# Nanobody replacements against a Mycobacteriales nucleotidyltransferase family protein

Target sequence: SVRAGLAEADRMRADYAVLHVIDTPDVGPAVVARVLGRAVSSGSGLARAYFGDRPGHPVVIARRHWPALLKRLSGDRGAGDYLRDRPDVENVECGDLAGGQDIDEP

Starting nanobody, numbered sequentially: QVQLQESGGGLVQPGGSLRLSCAASGDIRSFLLDGWYRQSPGKQRELVATISSGGLTIHVYSVKGRFTISRENAKNAWYLQMNSLKPEDTGVYYCHALSRGGFLSWGQGTQVTVSS

Structure prediction before any mutation:
């Protein structure tokens, strides 16, 4: 869960958490690098992958947001709701990377 | 906790070359991404290059063709070969590792200065 993941991140003293769907290591390295890079270089430390009009993964959240995120996790509300309410989230277009030009050639 | 240590920074003239090294305290095969960010004075830290556990390399457009990232699993290390250096490449270079659990760690930084 998000709560368990952030507790592990805190134990490891991480500065950012990258939240993504499990079992997609091949789909993601270029997408992950782009979204993480945008979060790191933003003022907010918040970024999310978009594929056209559809939000997706990964979601990157700087450590300073974790306490507020944890307070907002109740019932069926998740990290997506926290980001939806914020005007400062970097919405990172990744549709060109989902097109699959990654990798078959060096 | 993973510890990362950069080396190889220094002062170089425009057009010169430097090779940065990052040594990790753990098995780097456990990382999803390893790489380099840099921070110029007065700016935010920005991605330079990264390499995935599967060997995919990613370079930002401003360094593509000039910088090459590589890794050496046996030494738990990765490298940034920087050629054709320009003054705008000046900054503190940080190695980074992203764990498979999604957690980013940084090194301490090494200064690269490109000036006449």
């Amino acid at each position: 869960s998000v709560r368990a993941g952030l507790a592990e991140a805190d134990r490891m003293r991480a500065d950012y958490a990258v939240l993504h769907v499990i079992d997609t290591p091949d789909v993601g390295p270029a997408v992950v690098a782009r979204v993480l890079g945008r979060a790191v270089s933003s003022g907010s430390g918040l970024a999310r992958a978009y594929f056209g009009d559809r939000p997706g993964h990964p979601v990157v959240i700087a450590r300073r947001h974790w306490p507020a995120l944890l307070k907002r996790l109740s019932g069926d509300r998740g990290a997506g709701d926290y980001l939806r309410d914020r005007p400062d989230v970097e919405n990172v277009e990744c549709g060109d990377l989902a097109g699959g030009q990654d990798i078959d050639e060096p | 906790q993973v510890q990362l240590q950069e080396s190889g920074g220094g002062l170089v003239q425009p057009g010169g070359s430097l090779r940065l090294s990052c040594a990790a305290s753990g098995d780097i095969r456990s990382f999803l991404l390893d790489g380099w960010y840099r921070q110029s004075p007065g700016k935010q830290r920005e991605l330079v290059a990264t390499i995935s556990s599967g060997g995919l390399t990613i370079h930002v457009y401003s360094v593509k063709g000039r910088f090459t990232i590589s890794r050496e699993n046996a030494k738990n290390a990765w490298y940034l070969q920087m050629n054709s250096l320009k003054p705008e490449d000046t900054g503190v270079y940080y190695c980074h590792a992203l764990s498979r659990g999604g957690f980013l760690s940084w090194g301490q930084g090494t200064q690269v200065t490109v000036s006449s």

All structures and outcomes here are computed predictions, with no laboratory measurement behind them.

## L104→F

Does L104→F in the binder's CDR3 weaken the interaction with the target?

Result: No, the predicted interaction is essentially unaffected. Both side chains rest against target Y16 and L36, with a backbone hydrogen bond to Y16. Phenylalanine adds a backbone bond to target D15, while binder F103 loses target A14. The starting design remains the reference, the best so far.

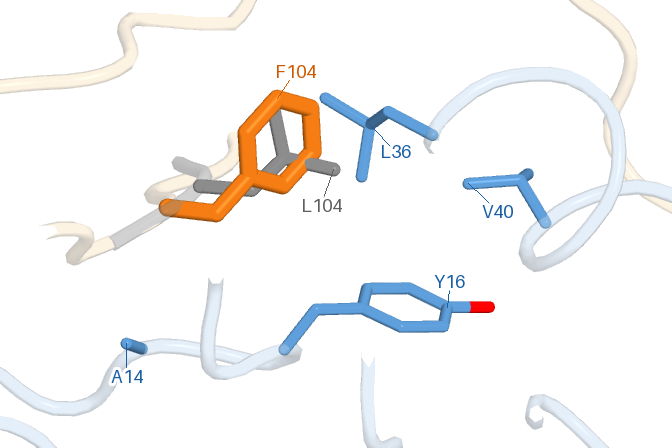
L104→F near target Y16 and L36, with the old side chain gray, the new one orange and target residues blue. These views use one predicted model apiece and draw its polar contacts as dashes; the discussion ignores those that don't recur across predictions.

## S105→K

What happens to binding with S105→K in CDR3?

Result: It likely goes down. Serine has no consistent target contact, whereas lysine hydrogen-bonds to the backbone of target M12. That gain does not explain the decline, and the reference stands.

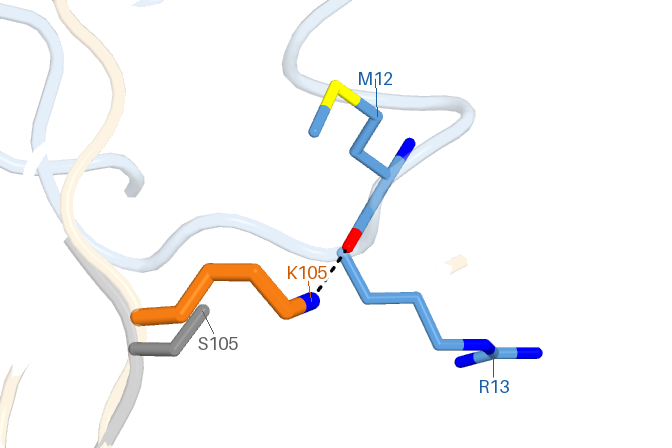
S105→K near target M12 and R13.

## L33→I and L104→I

How would L33→I in CDR1 and L104→I in CDR3 change engagement with the target?

Result: They sharply weaken predicted engagement, leaving no reliable pose. In the reference, L33 lies against target V32 and A33, and L104 against target Y16 and L36. Isoleucine is similarly hydrophobic but branches nearer the backbone, which may fit poorly at either site. Neither replacement is kept.

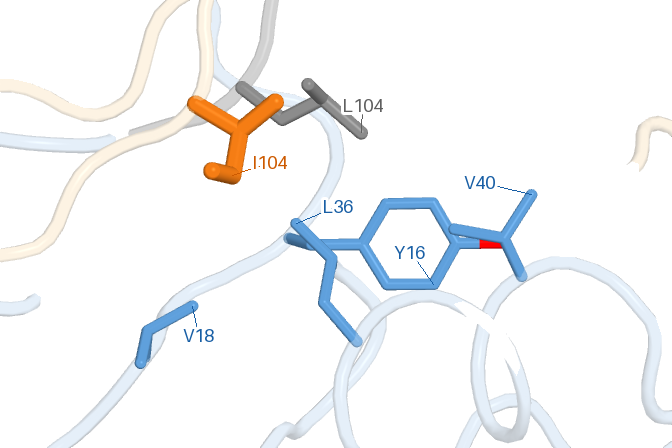
L104→I near target Y16, V18 and L36.

## F103→L

Does F103→L in CDR3 weaken the interaction?

Result: No, the modelled interaction is about the same. Leucine retains target E8, A9, M12 and A14 but gives up G5 and A17, suggesting that the ring's extra reach matters little. The reference is unchanged.

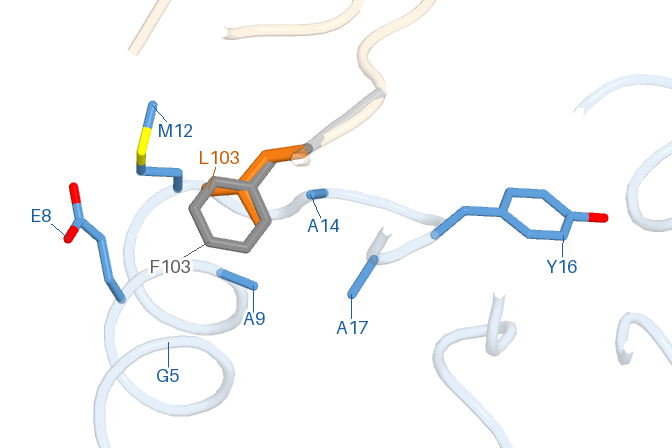
F103→L near target E8, A9, M12 and A14.

## D34→M and L104→F

What happens to binding in the candidate with D34→M in CDR1 and L104→F in CDR3?

Result: It likely goes up, and this candidate becomes the reference. F104 again adds a backbone bond to target D15. Binder R45 gains a backbone hydrogen bond to target S41, while binder W106 loses its bond to D15.

L104→F alone was neutral, so D34→M seems to make the difference, perhaps jointly with it. Neither D34 nor M34 steadily touches the target; removing the charge may help the binder's loops settle.

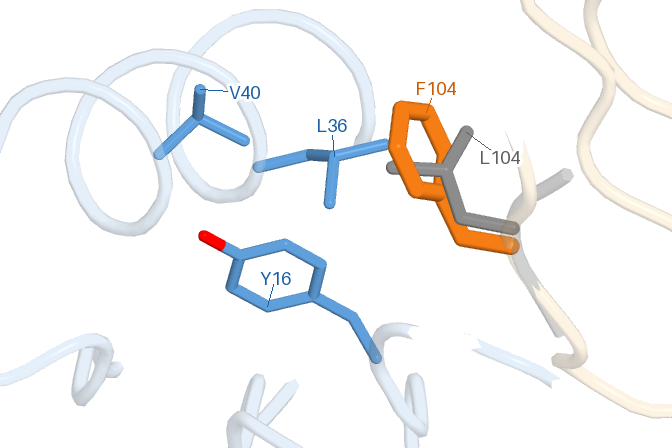
L104→F near target Y16, L36 and V40.

## G54→D and G101→P

How would G54→D in CDR2 and G101→P in CDR3 change engagement?

Result: Predicted engagement falls steeply, with no dependable pose. G54 has no steady target contact and G101 only grazes target V18. Glycine permits backbone shapes that other residues, especially proline, resist, so either loop may be distorted. The reference stays.

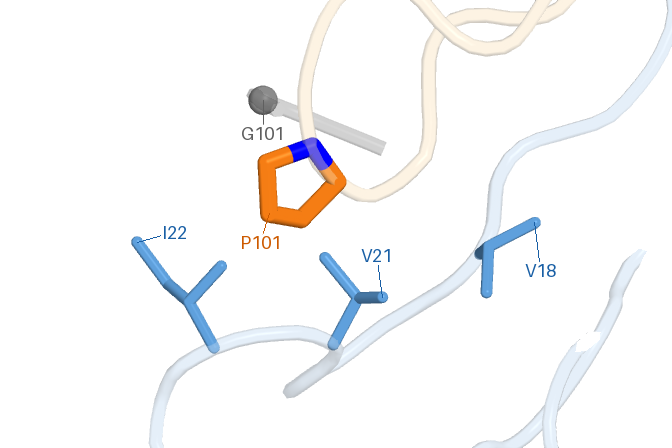
G101→P near target V18, V21 and I22, with the candidate laid onto the reference pose.

## S105→K alongside M34 and F104

Does S105→K weaken the interaction in this background?

Result: No, the predicted interaction tightens, and this candidate becomes the reference. Serine brushes target R13, A14 and D15; lysine brushes M12, R13 and D15. Binder W106 gains a backbone bond to D15 and binder I58 reaches target I103, while binder R45 loses its bond to target S41.

Lysine may act by shifting its neighbors. The same replacement was unfavorable in the starting design, so its effect depends on the surrounding sequence.

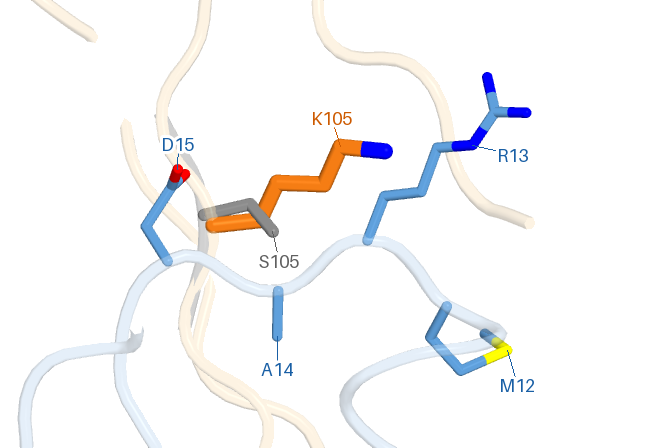
S105→K near target M12, R13 and D15.

## I58→F and F104→Y

What happens to binding with I58→F in CDR2 and F104→Y in CDR3?

Result: It likely drops a long way, and no credible pose emerges. I58 normally touches target A30 and I103, where a ring may be too bulky. Tyrosine would bring a polar hydroxyl toward target Y16 and the hydrophobic L36. Either could be responsible, and both are discarded.

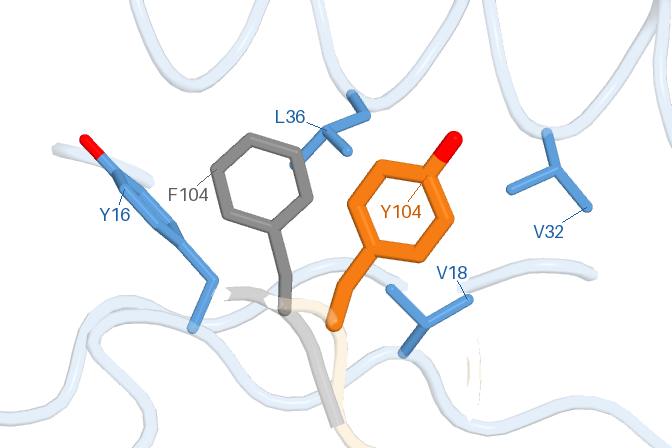
F104→Y near target Y16, V32 and L36.

## L32→Y and F103→L

How would L32→Y in CDR1 and F103→L in CDR3 change engagement?

Result: They strengthen predicted engagement, and this candidate becomes the reference. L32 reaches only target V21, whereas tyrosine spreads across V21, I22, P29 and V32, a nonpolar patch suited to a broad ring. L103 keeps phenylalanine's contacts with target E8, A9 and M12, and binder I58 loses target I103. Y32 is the likelier contributor, although it is not tested alone.

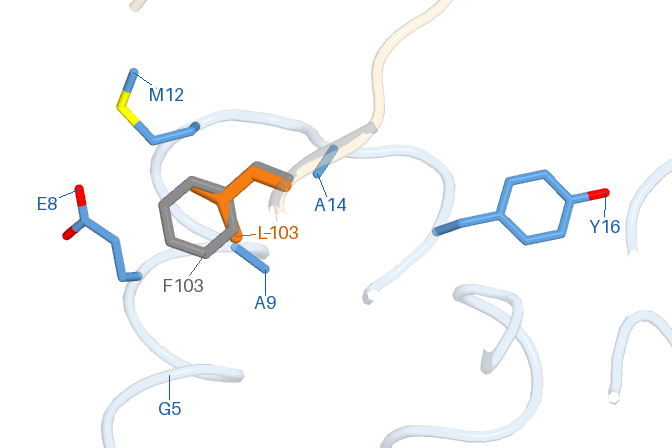
F103→L near target E8, A9 and M12.

## I58→R and F104→L

Do I58→R in CDR2 and F104→L in CDR3 weaken the interaction?

Result: Yes, they greatly weaken the predicted interaction. Arginine still touches target A30 but sits close to target R34, where like charges may repel. L104 preserves phenylalanine's contacts, though binder L33 loses target V32 and binder Q1 loses target M12. The reference is retained.

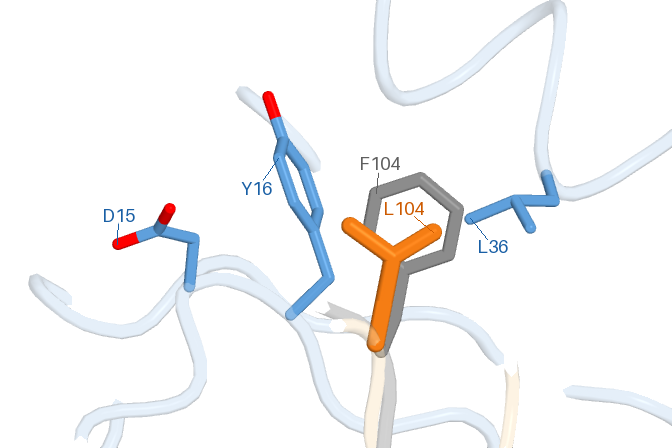
F104→L near target D15, Y16 and L36.

## L103→V and F104→Y

What happens to binding with L103→V and F104→Y, both in CDR3?

Result: It likely falls sharply, and the binder cannot be placed with confidence. Valine may be too short to reach target E8, A9 and M12 as leucine does, while tyrosine again adds polarity near target L36. Their effects cannot be separated, and neither is kept.

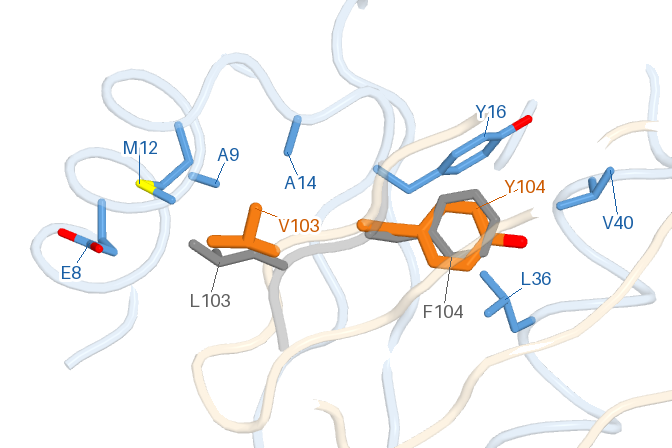
L103→V and F104→Y near target A9, M12, Y16 and L36.

## R100→N and F104→L

How would R100→N and F104→L in CDR3 change engagement?

Result: They weaken predicted engagement. Arginine lies against target I22, probably through its long hydrocarbon stem, while the shorter asparagine only skims V21 and I22. L104 keeps the contacts of F104, but binder W106 loses its backbone bond to target D15 and its packing against Y16. The reference holds.

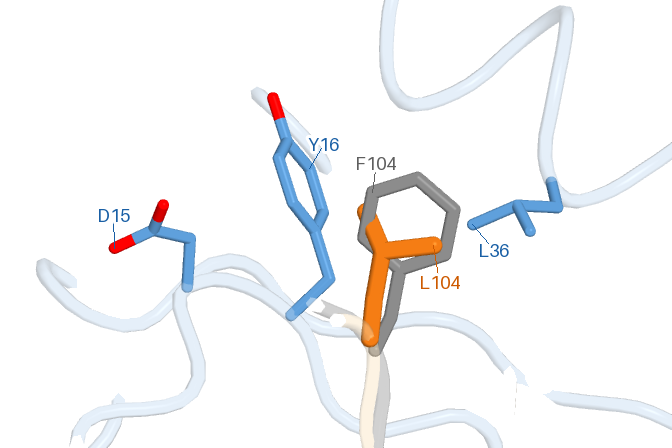
F104→L near target D15, Y16 and L36.

## L56→I and G102→N

Do L56→I in CDR2 and G102→N in CDR3 weaken the interaction?

Result: Yes, the modelled interaction is much weaker. I56 still touches target P29, and N102 retains the backbone hydrogen bond to target V18, so these contacts do not explain the loss. A side chain at 102 might strain the loop. The reference is unchanged.

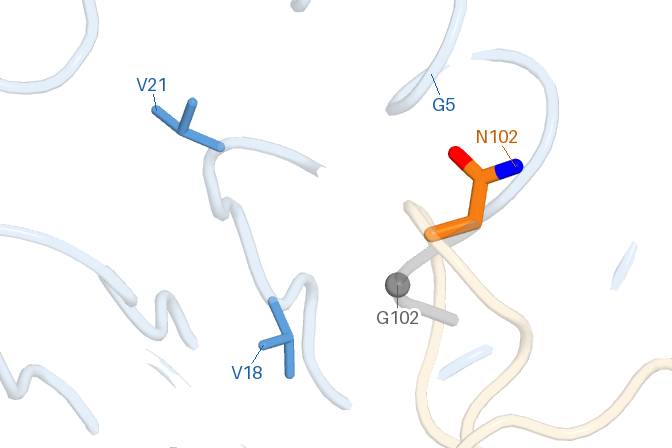
G102→N near target G5, V18 and V21.

## Y32→N and L103→K

What happens to binding with Y32→N in CDR1 and L103→K in CDR3?

Result: It likely declines steeply, with no trustworthy pose. Small, polar asparagine probably cannot cover target V21, I22, P29 and V32 as tyrosine does. Lysine might pair with target E8, but it also brings charge toward nonpolar A9 and M12. Both replacements are dropped.

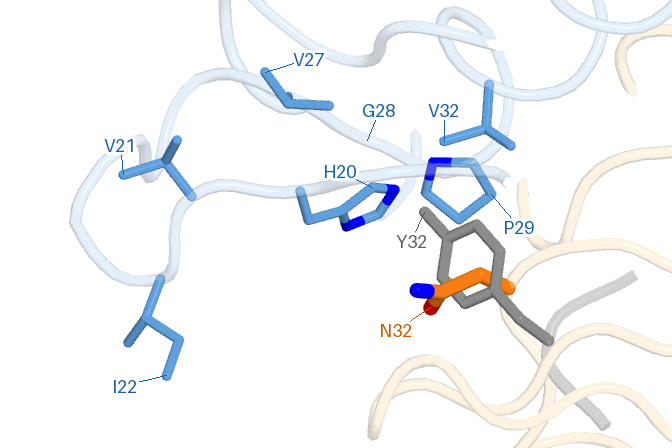
Y32→N near target V21, I22, P29 and V32.

## F104→A

How would F104→A in CDR3 change engagement?

Result: It weakens predicted engagement, so the reference stays. Alanine keeps the backbone bonds to target D15 and Y16 and still touches L36, but no longer packs against Y16. Binder Y37, K105 and W106 also lose hydrogen bonds to target G37, M12 and D15, respectively. A large side chain here appears to help seat the surrounding interface.

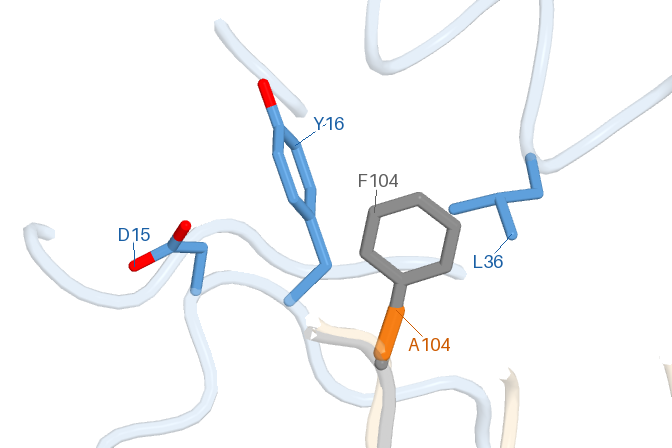
F104→A near target D15, Y16 and L36.

## L98→F and G102→L

Do L98→F and G102→L in CDR3 weaken the interaction?

Result: Yes, the predicted weakening is large. F98 keeps target V18 and adds V32, but L102 loses glycine's backbone bond to V18 and only brushes target A9, A14 and Y16. Binder F104 also loses its backbone bond to Y16. The added bulk seems to pull CDR3 off the target strand, and the reference stands.

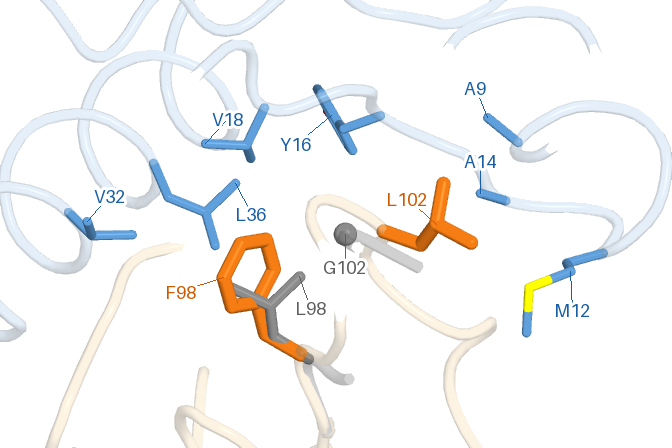
L98→F and G102→L near target Y16, V18 and V32, with the reference binder laid onto the new pose.

## R100→P and F104→Y

What happens to binding with R100→P and F104→Y in CDR3?

Result: It likely goes down substantially. Proline makes only glancing contact with target I22, where arginine packed, and may stiffen the loop unfavorably. Y104 keeps phenylalanine's contacts with target D15, Y16 and L36, so any cost of its hydroxyl is not evident from them. Neither replacement is carried forward.

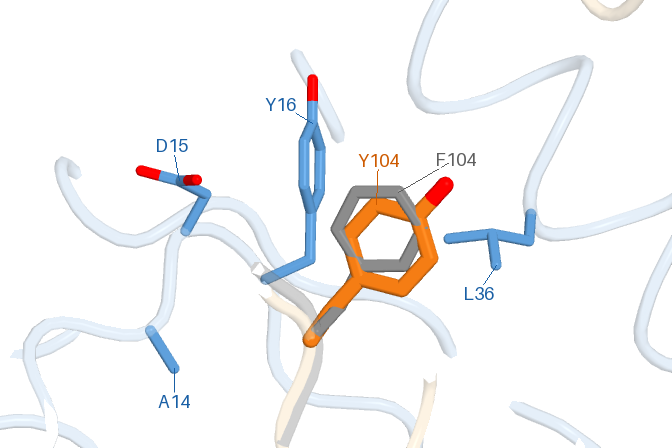
F104→Y near target D15, Y16 and L36.

## L56→I and L98→N

How would L56→I in CDR2 and L98→N in CDR3 change engagement?

Result: Predicted engagement is far weaker, and the pose is uncertain. Asparagine puts a polar amide where leucine meets hydrophobic target V18, a plausible mismatch. However, L56→I, beside target P29, also featured in an earlier large decline and may share responsibility. The reference remains.

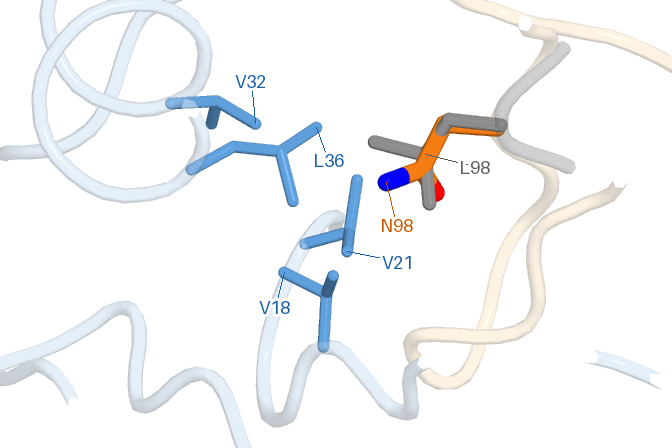
L98→N near target V18, V32 and L36, with the candidate laid onto the reference pose.

## R100→S and G102→M

Do R100→S and G102→M in CDR3 weaken the interaction?

Result: Yes, they weaken the computed interaction severely. Serine loses arginine's contact with target I22. Methionine keeps the backbone bond to target V18 and adds packing against V18 and H20, yet the pair still fares poorly, perhaps through the lost contact or loop strain. The reference is kept.

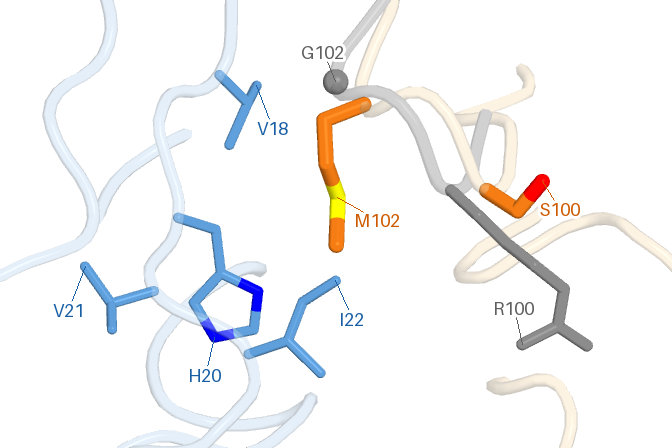
R100→S and G102→M near target V18, H20 and I22.

## The overall best design

The best candidate carries L32→Y, D34→M, F103→L, L104→F and S105→K. It is predicted to bind far better than the starting design, with a confidently modelled interface.

Final sequence: QVQLQESGGGLVQPGGSLRLSCAASGDIRSFYLMGWYRQSPGKQRELVATISSGGLTIHVYSVKGRFTISRENAKNAWYLQMNSLKPEDTGVYYCHALSRGGLFKWGQGTQVTVSS

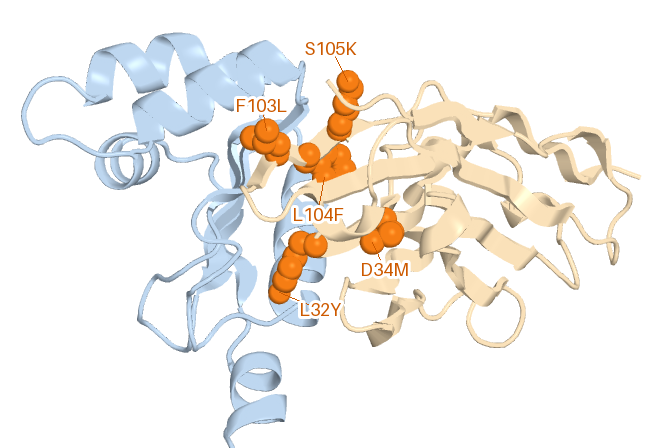
The whole final complex, with the target pale blue, the binder pale orange and side chains that differ from the start as orange spheres.

## What this target wants from a binder

The predictions favor a CDR3 lying along the target strand, with backbone hydrogen bonds from binder G102 to V18, F104 to D15 and Y16, and W106 to D15. Position 104 suits a large hydrophobic side chain against target Y16 and L36, while 103 accepts leucine or phenylalanine against the helix bearing E8, A9 and M12. Binder L98 covers target V18, and the long R100 reaches target I22.

Outside CDR3, the models favor a broad ring at binder 32, over target V21, I22, P29 and V32. Binder L33, L56, I58 and framework Y37 supply largely nonpolar contacts along the target helix from P29 to V40. Binder M34 and K105 appear useful in context, with K105 helping only once M34 and F104 are present.

The predictions argue against shrinking binder 104 to alanine. They also disfavor replacing G102, shortening R100, tyrosine at 104, polar residues at 98 or 103, and positive charge at 58 near target R34. Those latter warnings come from paired replacements, so each is tentative.